Interviewer: The target is a thioredoxin-dependent peroxiredoxin from Planctomycetota.

Target sequence: MAATGGDPIEPGAGAPAFELEDQNGTARRLADAGGAPLVLFFYPKDDTPGCTKQACGFQAAEAMLAEAGATVWGVSPQGVKSKRRFADKHGLAFPLLADDDAAVCAAYGVWQEKSMYGKKYAGVVRTTYLIDATGKVARRWDKVKVGGHVDEVLAALRG

Starting minibinder: QSWEDWSLADLEARLKVLIVEAKAYIAAHRKSPNATDEAEGIMLQHLQELKRALKDVRAMRRTGVFPFHGSPEAQIAIYRRLVHESEVLIAQ

The predicted pose of the binder on its target:
């Protein structure tokens, strides 16, 4: 697993490049989203209540996101099989990217050390990046609270 | 009984216990010389997640309305995993 403790990417900076497989085994590169805004959301773990609510929220907003000219991709450190199961269970059609070594999460500064009930572990801090058509970070939402978040992202896309 | 077979009633009962245990652990941790604000914040976040899950489970039991896309069984499984993993975390 990648090292923890990196800094998140600041608005105005170029988004780190990546290549990850989605739930269908299709390679997705940051450059593949070029020419349009990308909503790239990082979530801790497939198939948990909060992460499911977030992903389903973005799925329900698919038409509005498309109308705003944006695509949405989700990233978490679980593998392709987990992504497939998560997508099938909940009807998620947009790419869910498997970052199973957490290297992309680390490059985006969202892979952090957590301490819970006397145990230390690495985990994803729920974070959403809005990446503009040129590949630069336009906005970052830190420590995202899932309720109302999709509406906030849509508002940001509409200006 | 396997956690993969827990009913909504099982989940409600277990969430009530988990919330009590999490609160007790957080209170004890606060008095520890090794306490940090970061560790406490993460545990408080988890406690809030458990409380929200309890509200969801109670609502699902009362109304039969499920909060996510997918079959009722698939949605209950989400809460089963949360409760199971939380019991492992807190039990140490």
């Amino acid at each position: 697993m990648a090292a923890t403790g990196g800094d998140p990417i600041e608005p105005g900076a170029g988004a780190p490049a990546f290549e990850l497989e989605d739930q269908n085994g299709t390679a997705r590169r940051l450059a593949d989203a070029g020419g349009a805004p990308l909503v790239l959301f990082f979530y801790p773990k497939d198939d948990t209540p909060g992460c499911t609510k977030q992903a389903c929220g973005f799925q329900a907003a698919e038409a509005m996101l498309a109308e705003a000219g944006a695509t949405v991709w989700g990233v978490s450190p679980q593998g392709v099989k987990s992504k497939r199961r998560f997508a099938d269970k909940h009807g998620l059609a947009f790419p869910l990217l498997a970052d199973d070594d957490a290297a992309v999460c680390a490059a985006y500064g969202v892979w952090q050390e957590k301490s819970m009930y006397g145990k230390k572990y690495a985990g994803v801090v729920r974070t959403t990046y809005l990446i503009d058509a040129t590949g630069k970070v336009a906005r970052r939402w830190d420590k995202v609270k899932v309720g109302g978040h999709v509406d906030e992202v849509l508002a940001a896309l509409r200006g | 009984q396997s956690w993969e077979d827990w009913s909504l009633a099982d989940l409600e009962a277990r969430l009530k216990v988990l919330i009590v245990e999490a609160k007790a652990y957080i209170a004890a941790h606060r008095k520890s010389p090794n306490a940090t604000d970061e560790a406490e914040g993460i545990m408080l976040q988890h406690l809030q997640e458990l409380k929200r899950a309890l509200k969801d489970v109670r609502a699902m039991r009362r109304t039969g309305v499920f909060p996510f896309h997918g079959s009722p069984e698939a949605q209950i499984a989400i809460y089963r995993r949360l409760v199971h993993e939380s019991e492992v975390l807190i039990a140490q």

Every structure and outcome here is a computed prediction, with nothing measured.

What happens with L to H at binder position 82?

Designer: The variant ranks higher and becomes the incumbent, the design that subsequent swaps build on and are compared with. Both side chains sit on helix 3 against the target's P49. A flat histidine ring may fit proline better, though the contact itself is unchanged.

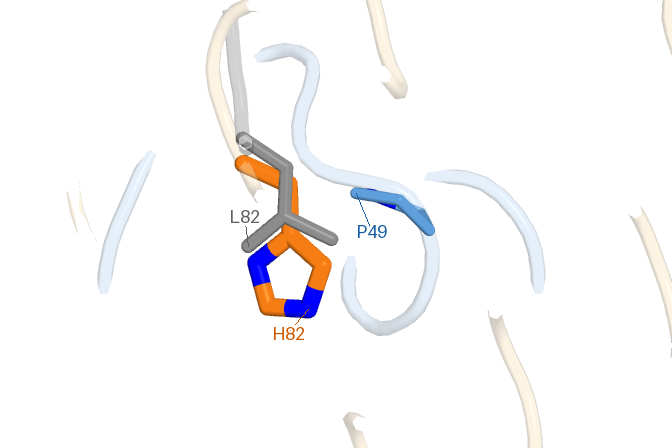
L to H at position 82 beside target P49, with the old side chain gray, the new one orange and target residues blue. The close-ups each come from a single predicted structure, whose polar contacts are dashed; the text counts only contacts that most of the models share.

Interviewer: What about A to D at position 74, on the same helix?

Designer: This is expected to be a stronger binder, so the swap is kept. Alanine only grazes the target's K89, whereas aspartate rests against it. Longer reach and a negative charge near lysine probably help, although no salt bridge is predicted.

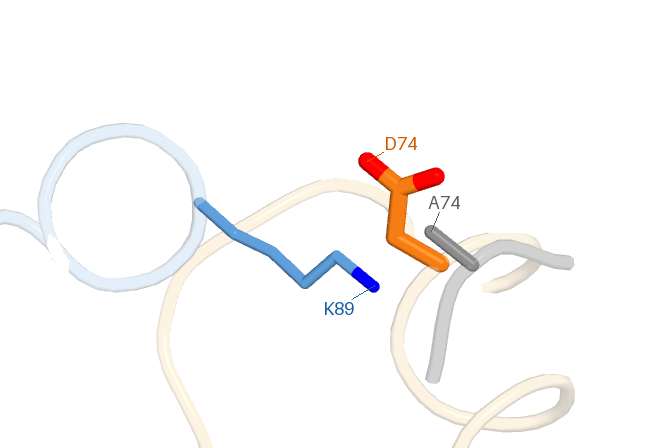
A to D at position 74, with target K89.

Interviewer: And E to Q at position 49, in helix 2?

Designer: It ranks lower, and glutamate stays. The glutamate brushes the target's R126, while glutamine makes no consistent contact. The two are similar in size, so the likely loss is the attraction between opposite charges, which can act even without close packing.

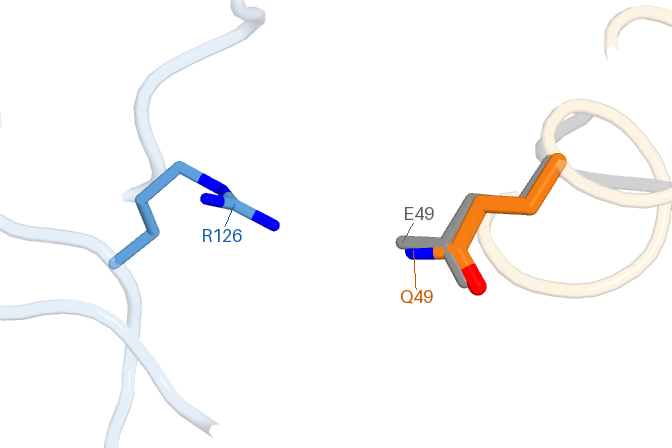
E to Q at position 49, with target R126.

Interviewer: How does Y to Q at position 79 fare?

Designer: It ranks far lower and is dropped. This helix 3 tyrosine lies against the target's P49; with glutamine, the binder cannot be placed reliably on the target. The aromatic ring may provide important packing, but there are no trustworthy new contacts to compare.

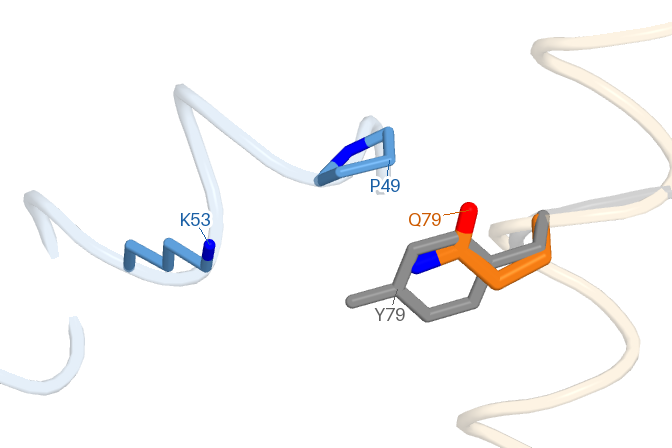
Y to Q at position 79, overlaid on the earlier design's pose, with target P49 and K53.

Interviewer: What does A to Y at position 39 do?

Designer: A weaker binder is expected, so alanine remains. From helix 2 it lightly touches the target's S115, and tyrosine makes fuller contact there. That gain doesn't explain the result, though a bulky ring may be awkward beside this small polar residue.

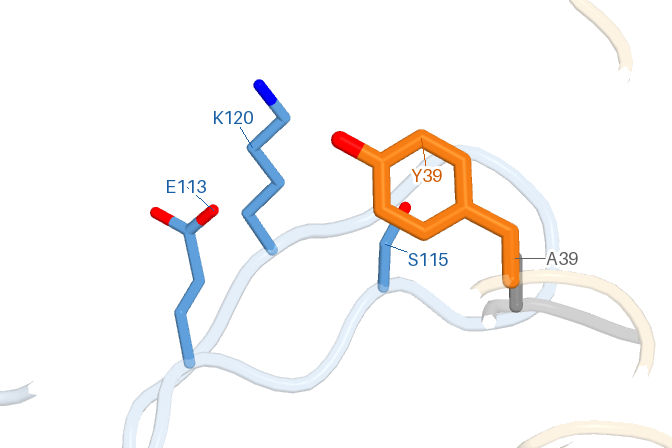
A to Y at position 39, with target E113, S115 and K120.

Interviewer: Back on helix 3, what about I to Y at position 78?

Designer: That variant ranks much lower, leaving the incumbent in place. Isoleucine nestles against the target's D47, T48 and P49, while the tyrosine variant has no dependable predicted arrangement. My inference is that the site suits a compact hydrophobic side chain and cannot accommodate the long ring.

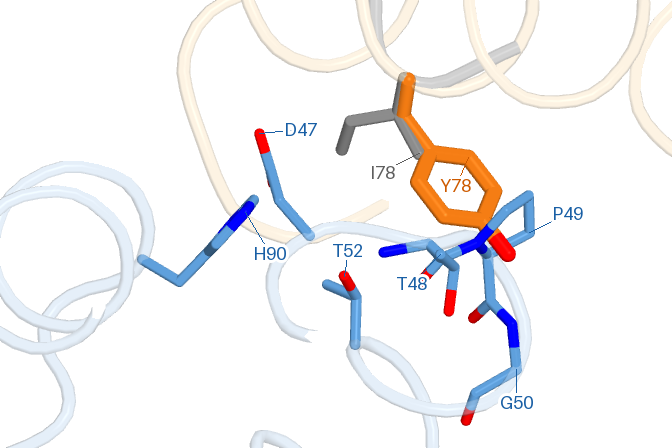
I to Y at position 78, overlaid on the earlier design's pose, with target residues including D47, T48 and P49.

Interviewer: And Q to N at position 92, in the binder's tail?

Designer: It ranks about the same, so glutamine is retained. Glutamine hydrogen bonds to the backbone of the target's Y117; the shorter asparagine instead leans on target K119. The end of the chain may be flexible enough to trade one contact for another.

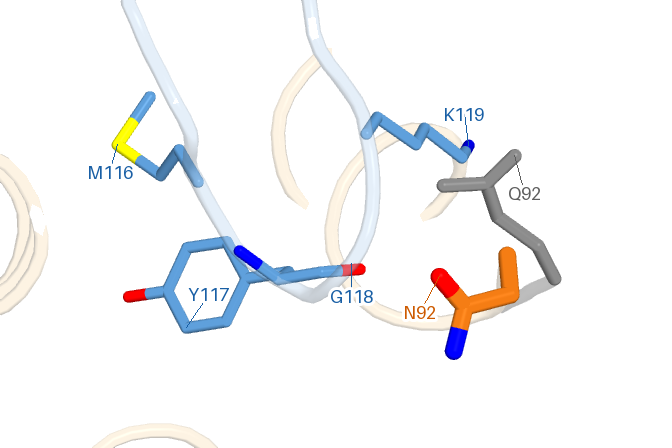
Q to N at position 92, with target M116, Y117, G118 and K119.

Interviewer: What comes of Y to N at position 25, in helix 1?

Designer: It is expected to be a weaker binder and is set aside. Tyrosine meets the target's Y117 and hydrogen bonds to the backbone of target G118. Asparagine still touches Y117, but the hydrogen bond disappears, as does the contact between binder A22 and Y117. Tyrosine's reach seems to help hold this target loop.

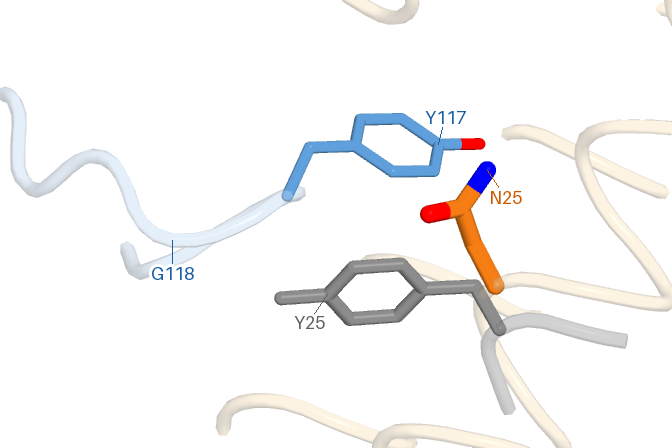
Y to N at position 25, with target Y117 and G118.

Interviewer: How about F to T at position 68?

Designer: The variant ranks far lower, so phenylalanine stays. From the loop before helix 3, it covers T52 and K53 on a target helix. Threonine touches both and also target C56, so the contacts alone don't explain the drop. Perhaps a small polar side chain buries that surface less effectively than a broad ring.

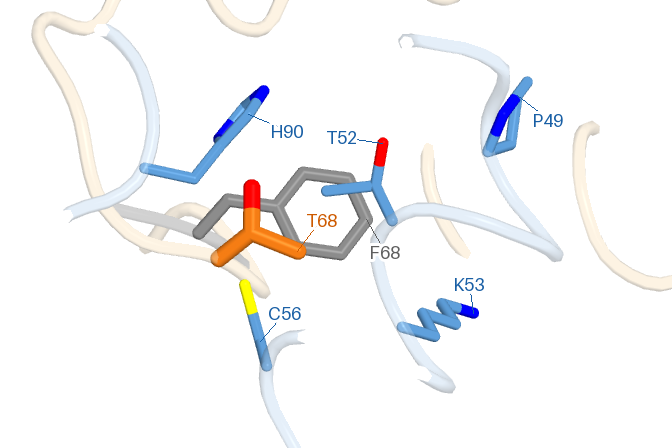
F to T at position 68, with target residues including T52, K53 and C56.

Interviewer: What happens with A to W at position 22?

Designer: A much weaker binder is expected, and the swap is discarded. The helix 1 alanine sits against the target's Y117. With tryptophan, the binder's placement becomes uncertain, plausibly because a space that fits a methyl group cannot take a double ring.

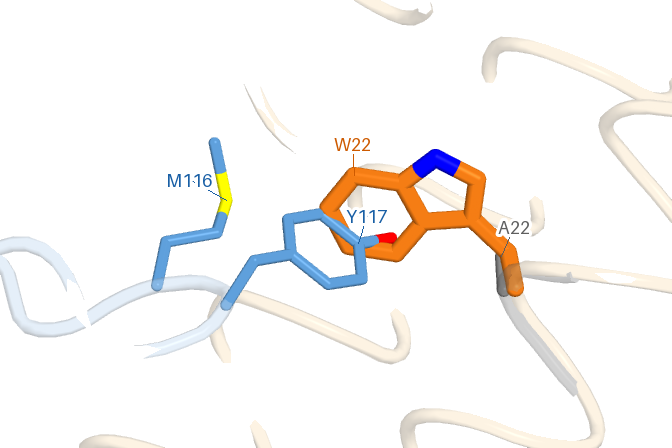
A to W at position 22, overlaid on the earlier design's pose, with target M116 and Y117.

Interviewer: And H to P at position 69?

Designer: This one ranks higher and becomes the incumbent. Histidine in this binder loop touches the target's H90. Proline keeps that contact, and its backbone forms a hydrogen bond to H90. Because proline restricts backbone motion, it may hold the loop in a suitable shape.

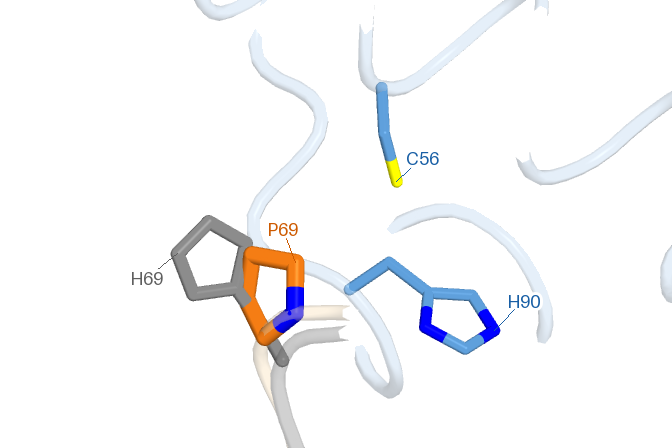
H to P at position 69, with target C56 and H90.

Interviewer: On helix 2, what does I to D at position 42 give?

Designer: It gives what is expected to be a stronger binder, and the swap carries forward. Both residues lie against K114 and M116 on a target strand, but aspartate adds a hydrogen bond to the backbone of target S115. That bond, perhaps aided by the nearby lysine's charge, could account for the gain.

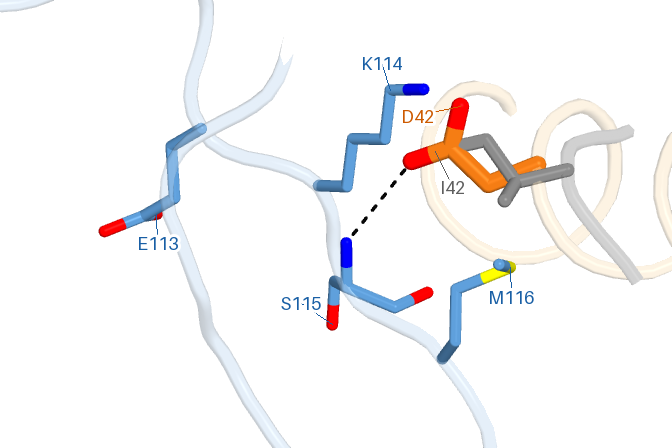
I to D at position 42, with target E113, K114, S115 and M116.

Interviewer: What about I to N at position 78?

Designer: It ranks far below the incumbent, so isoleucine stays. Asparagine still touches the target's D47 and P49 and hydrogen bonds to D47, but loses target T48. Elsewhere, binder Y25 gains a hydrogen bond to the backbone of target Y117. These bonds apparently cannot replace snug nonpolar packing. Together with the tyrosine variant, this suggests that both shape and hydrophobicity matter here.

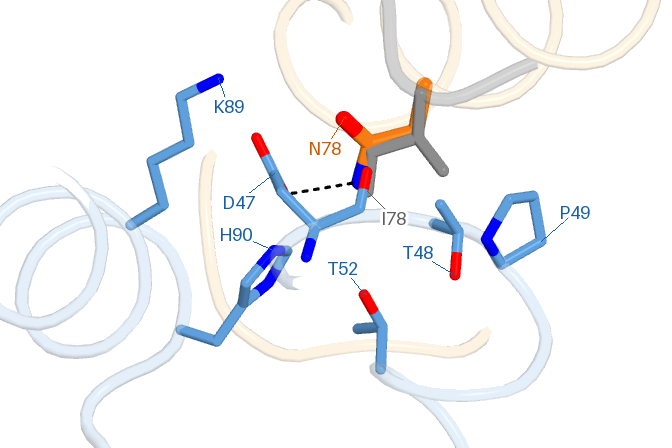
I to N at position 78, with target residues including D47, T48 and P49.

Interviewer: How does P to H at position 69 fare, now that the binder has D42?

Designer: Restoring histidine ranks lower, and proline is kept. Histidine still meets the target's H90, but loses proline's backbone hydrogen bond to it and the contact with target C56. Binder F68 also loses C56. A new salt bridge between binder D56 and target K53 seems not to compensate, which fits the idea that proline organizes the loop.

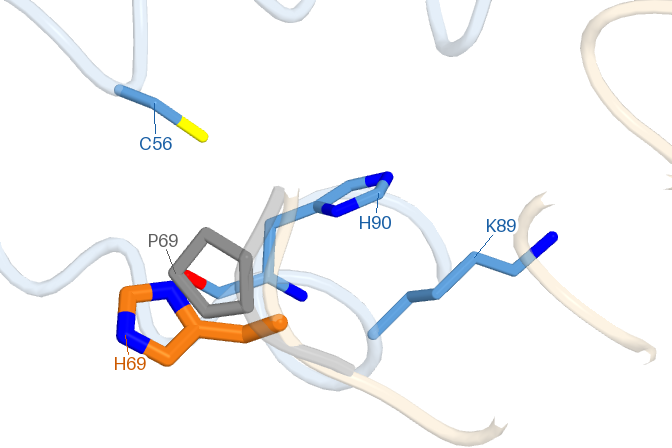
P to H at position 69, with target C56, K89 and H90.

Interviewer: And H to N at position 46?

Designer: The ranking is essentially unchanged, and the incumbent keeps histidine. Either residue, on helix 2, contacts the target's M116 and Y117 and hydrogen bonds to Y117. Asparagine's amide appears able to stand in for histidine's polar ring.

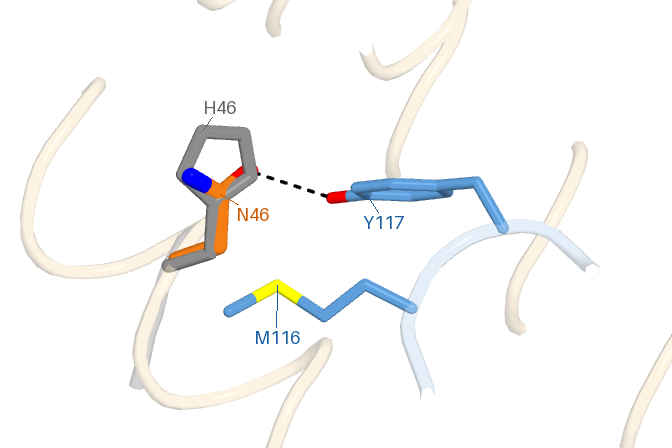
H to N at position 46, with target M116 and Y117.

Interviewer: Which design ranks highest overall?

Designer: The one combining L to H at position 82, A to D at position 74, H to P at position 69 and I to D at position 42. It ranks far higher than the start, and its interface is predicted with confidence.

Its sequence is: QSWEDWSLADLEARLKVLIVEAKAYIAAHRKSPNATDEAEGDMLQHLQELKRALKDVRAMRRTGVFPFPGSPEDQIAIYRRHVHESEVLIAQ

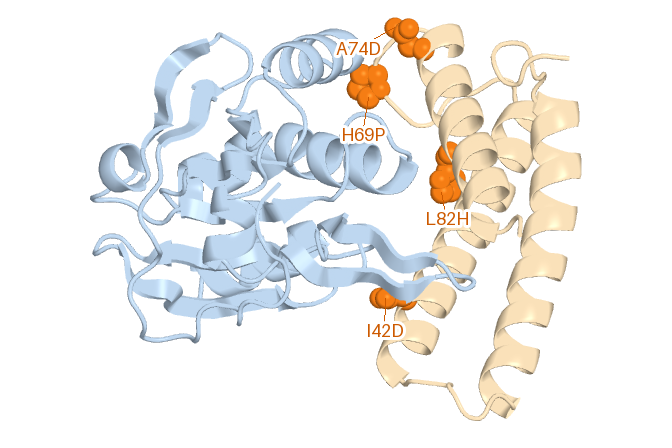
The whole final complex, with the target pale blue, the binder pale orange and side chains that differ from the start as orange spheres.

Interviewer: So what does this target want from a binder?

Designer: The predictions favor a grip on two patches. Around the target's P49, they favor compact, hydrophobic I78 and the rings of Y79 and H82 on the binder. Nearby, aromatic binder F68 covers target T52, K53 and C56, while rigid binder P69 meets target H90.

At the target's M116 and Y117, they favor a binder with small A22, long aromatic Y25 and a hydrogen bonding residue at position 46, either histidine or asparagine. Binder M43, L89 and I90 add nonpolar contacts, though no variant tests them.

Around these patches, acidic binder residues are favored near basic target ones: D42 by K114, D74 by K89 and E49 near R126. Binder E85, also untested, forms a salt bridge with target K45.

The predictions argue against bulky rings at binder positions 22, 39 and 78, and against smaller polar replacements for the aromatics at 25, 68 and 79. Trading isoleucine for a hydrogen bonding residue depends on the site: aspartate is favored at 42, where the packing survives, while asparagine is strongly disfavored at 78, where some is lost.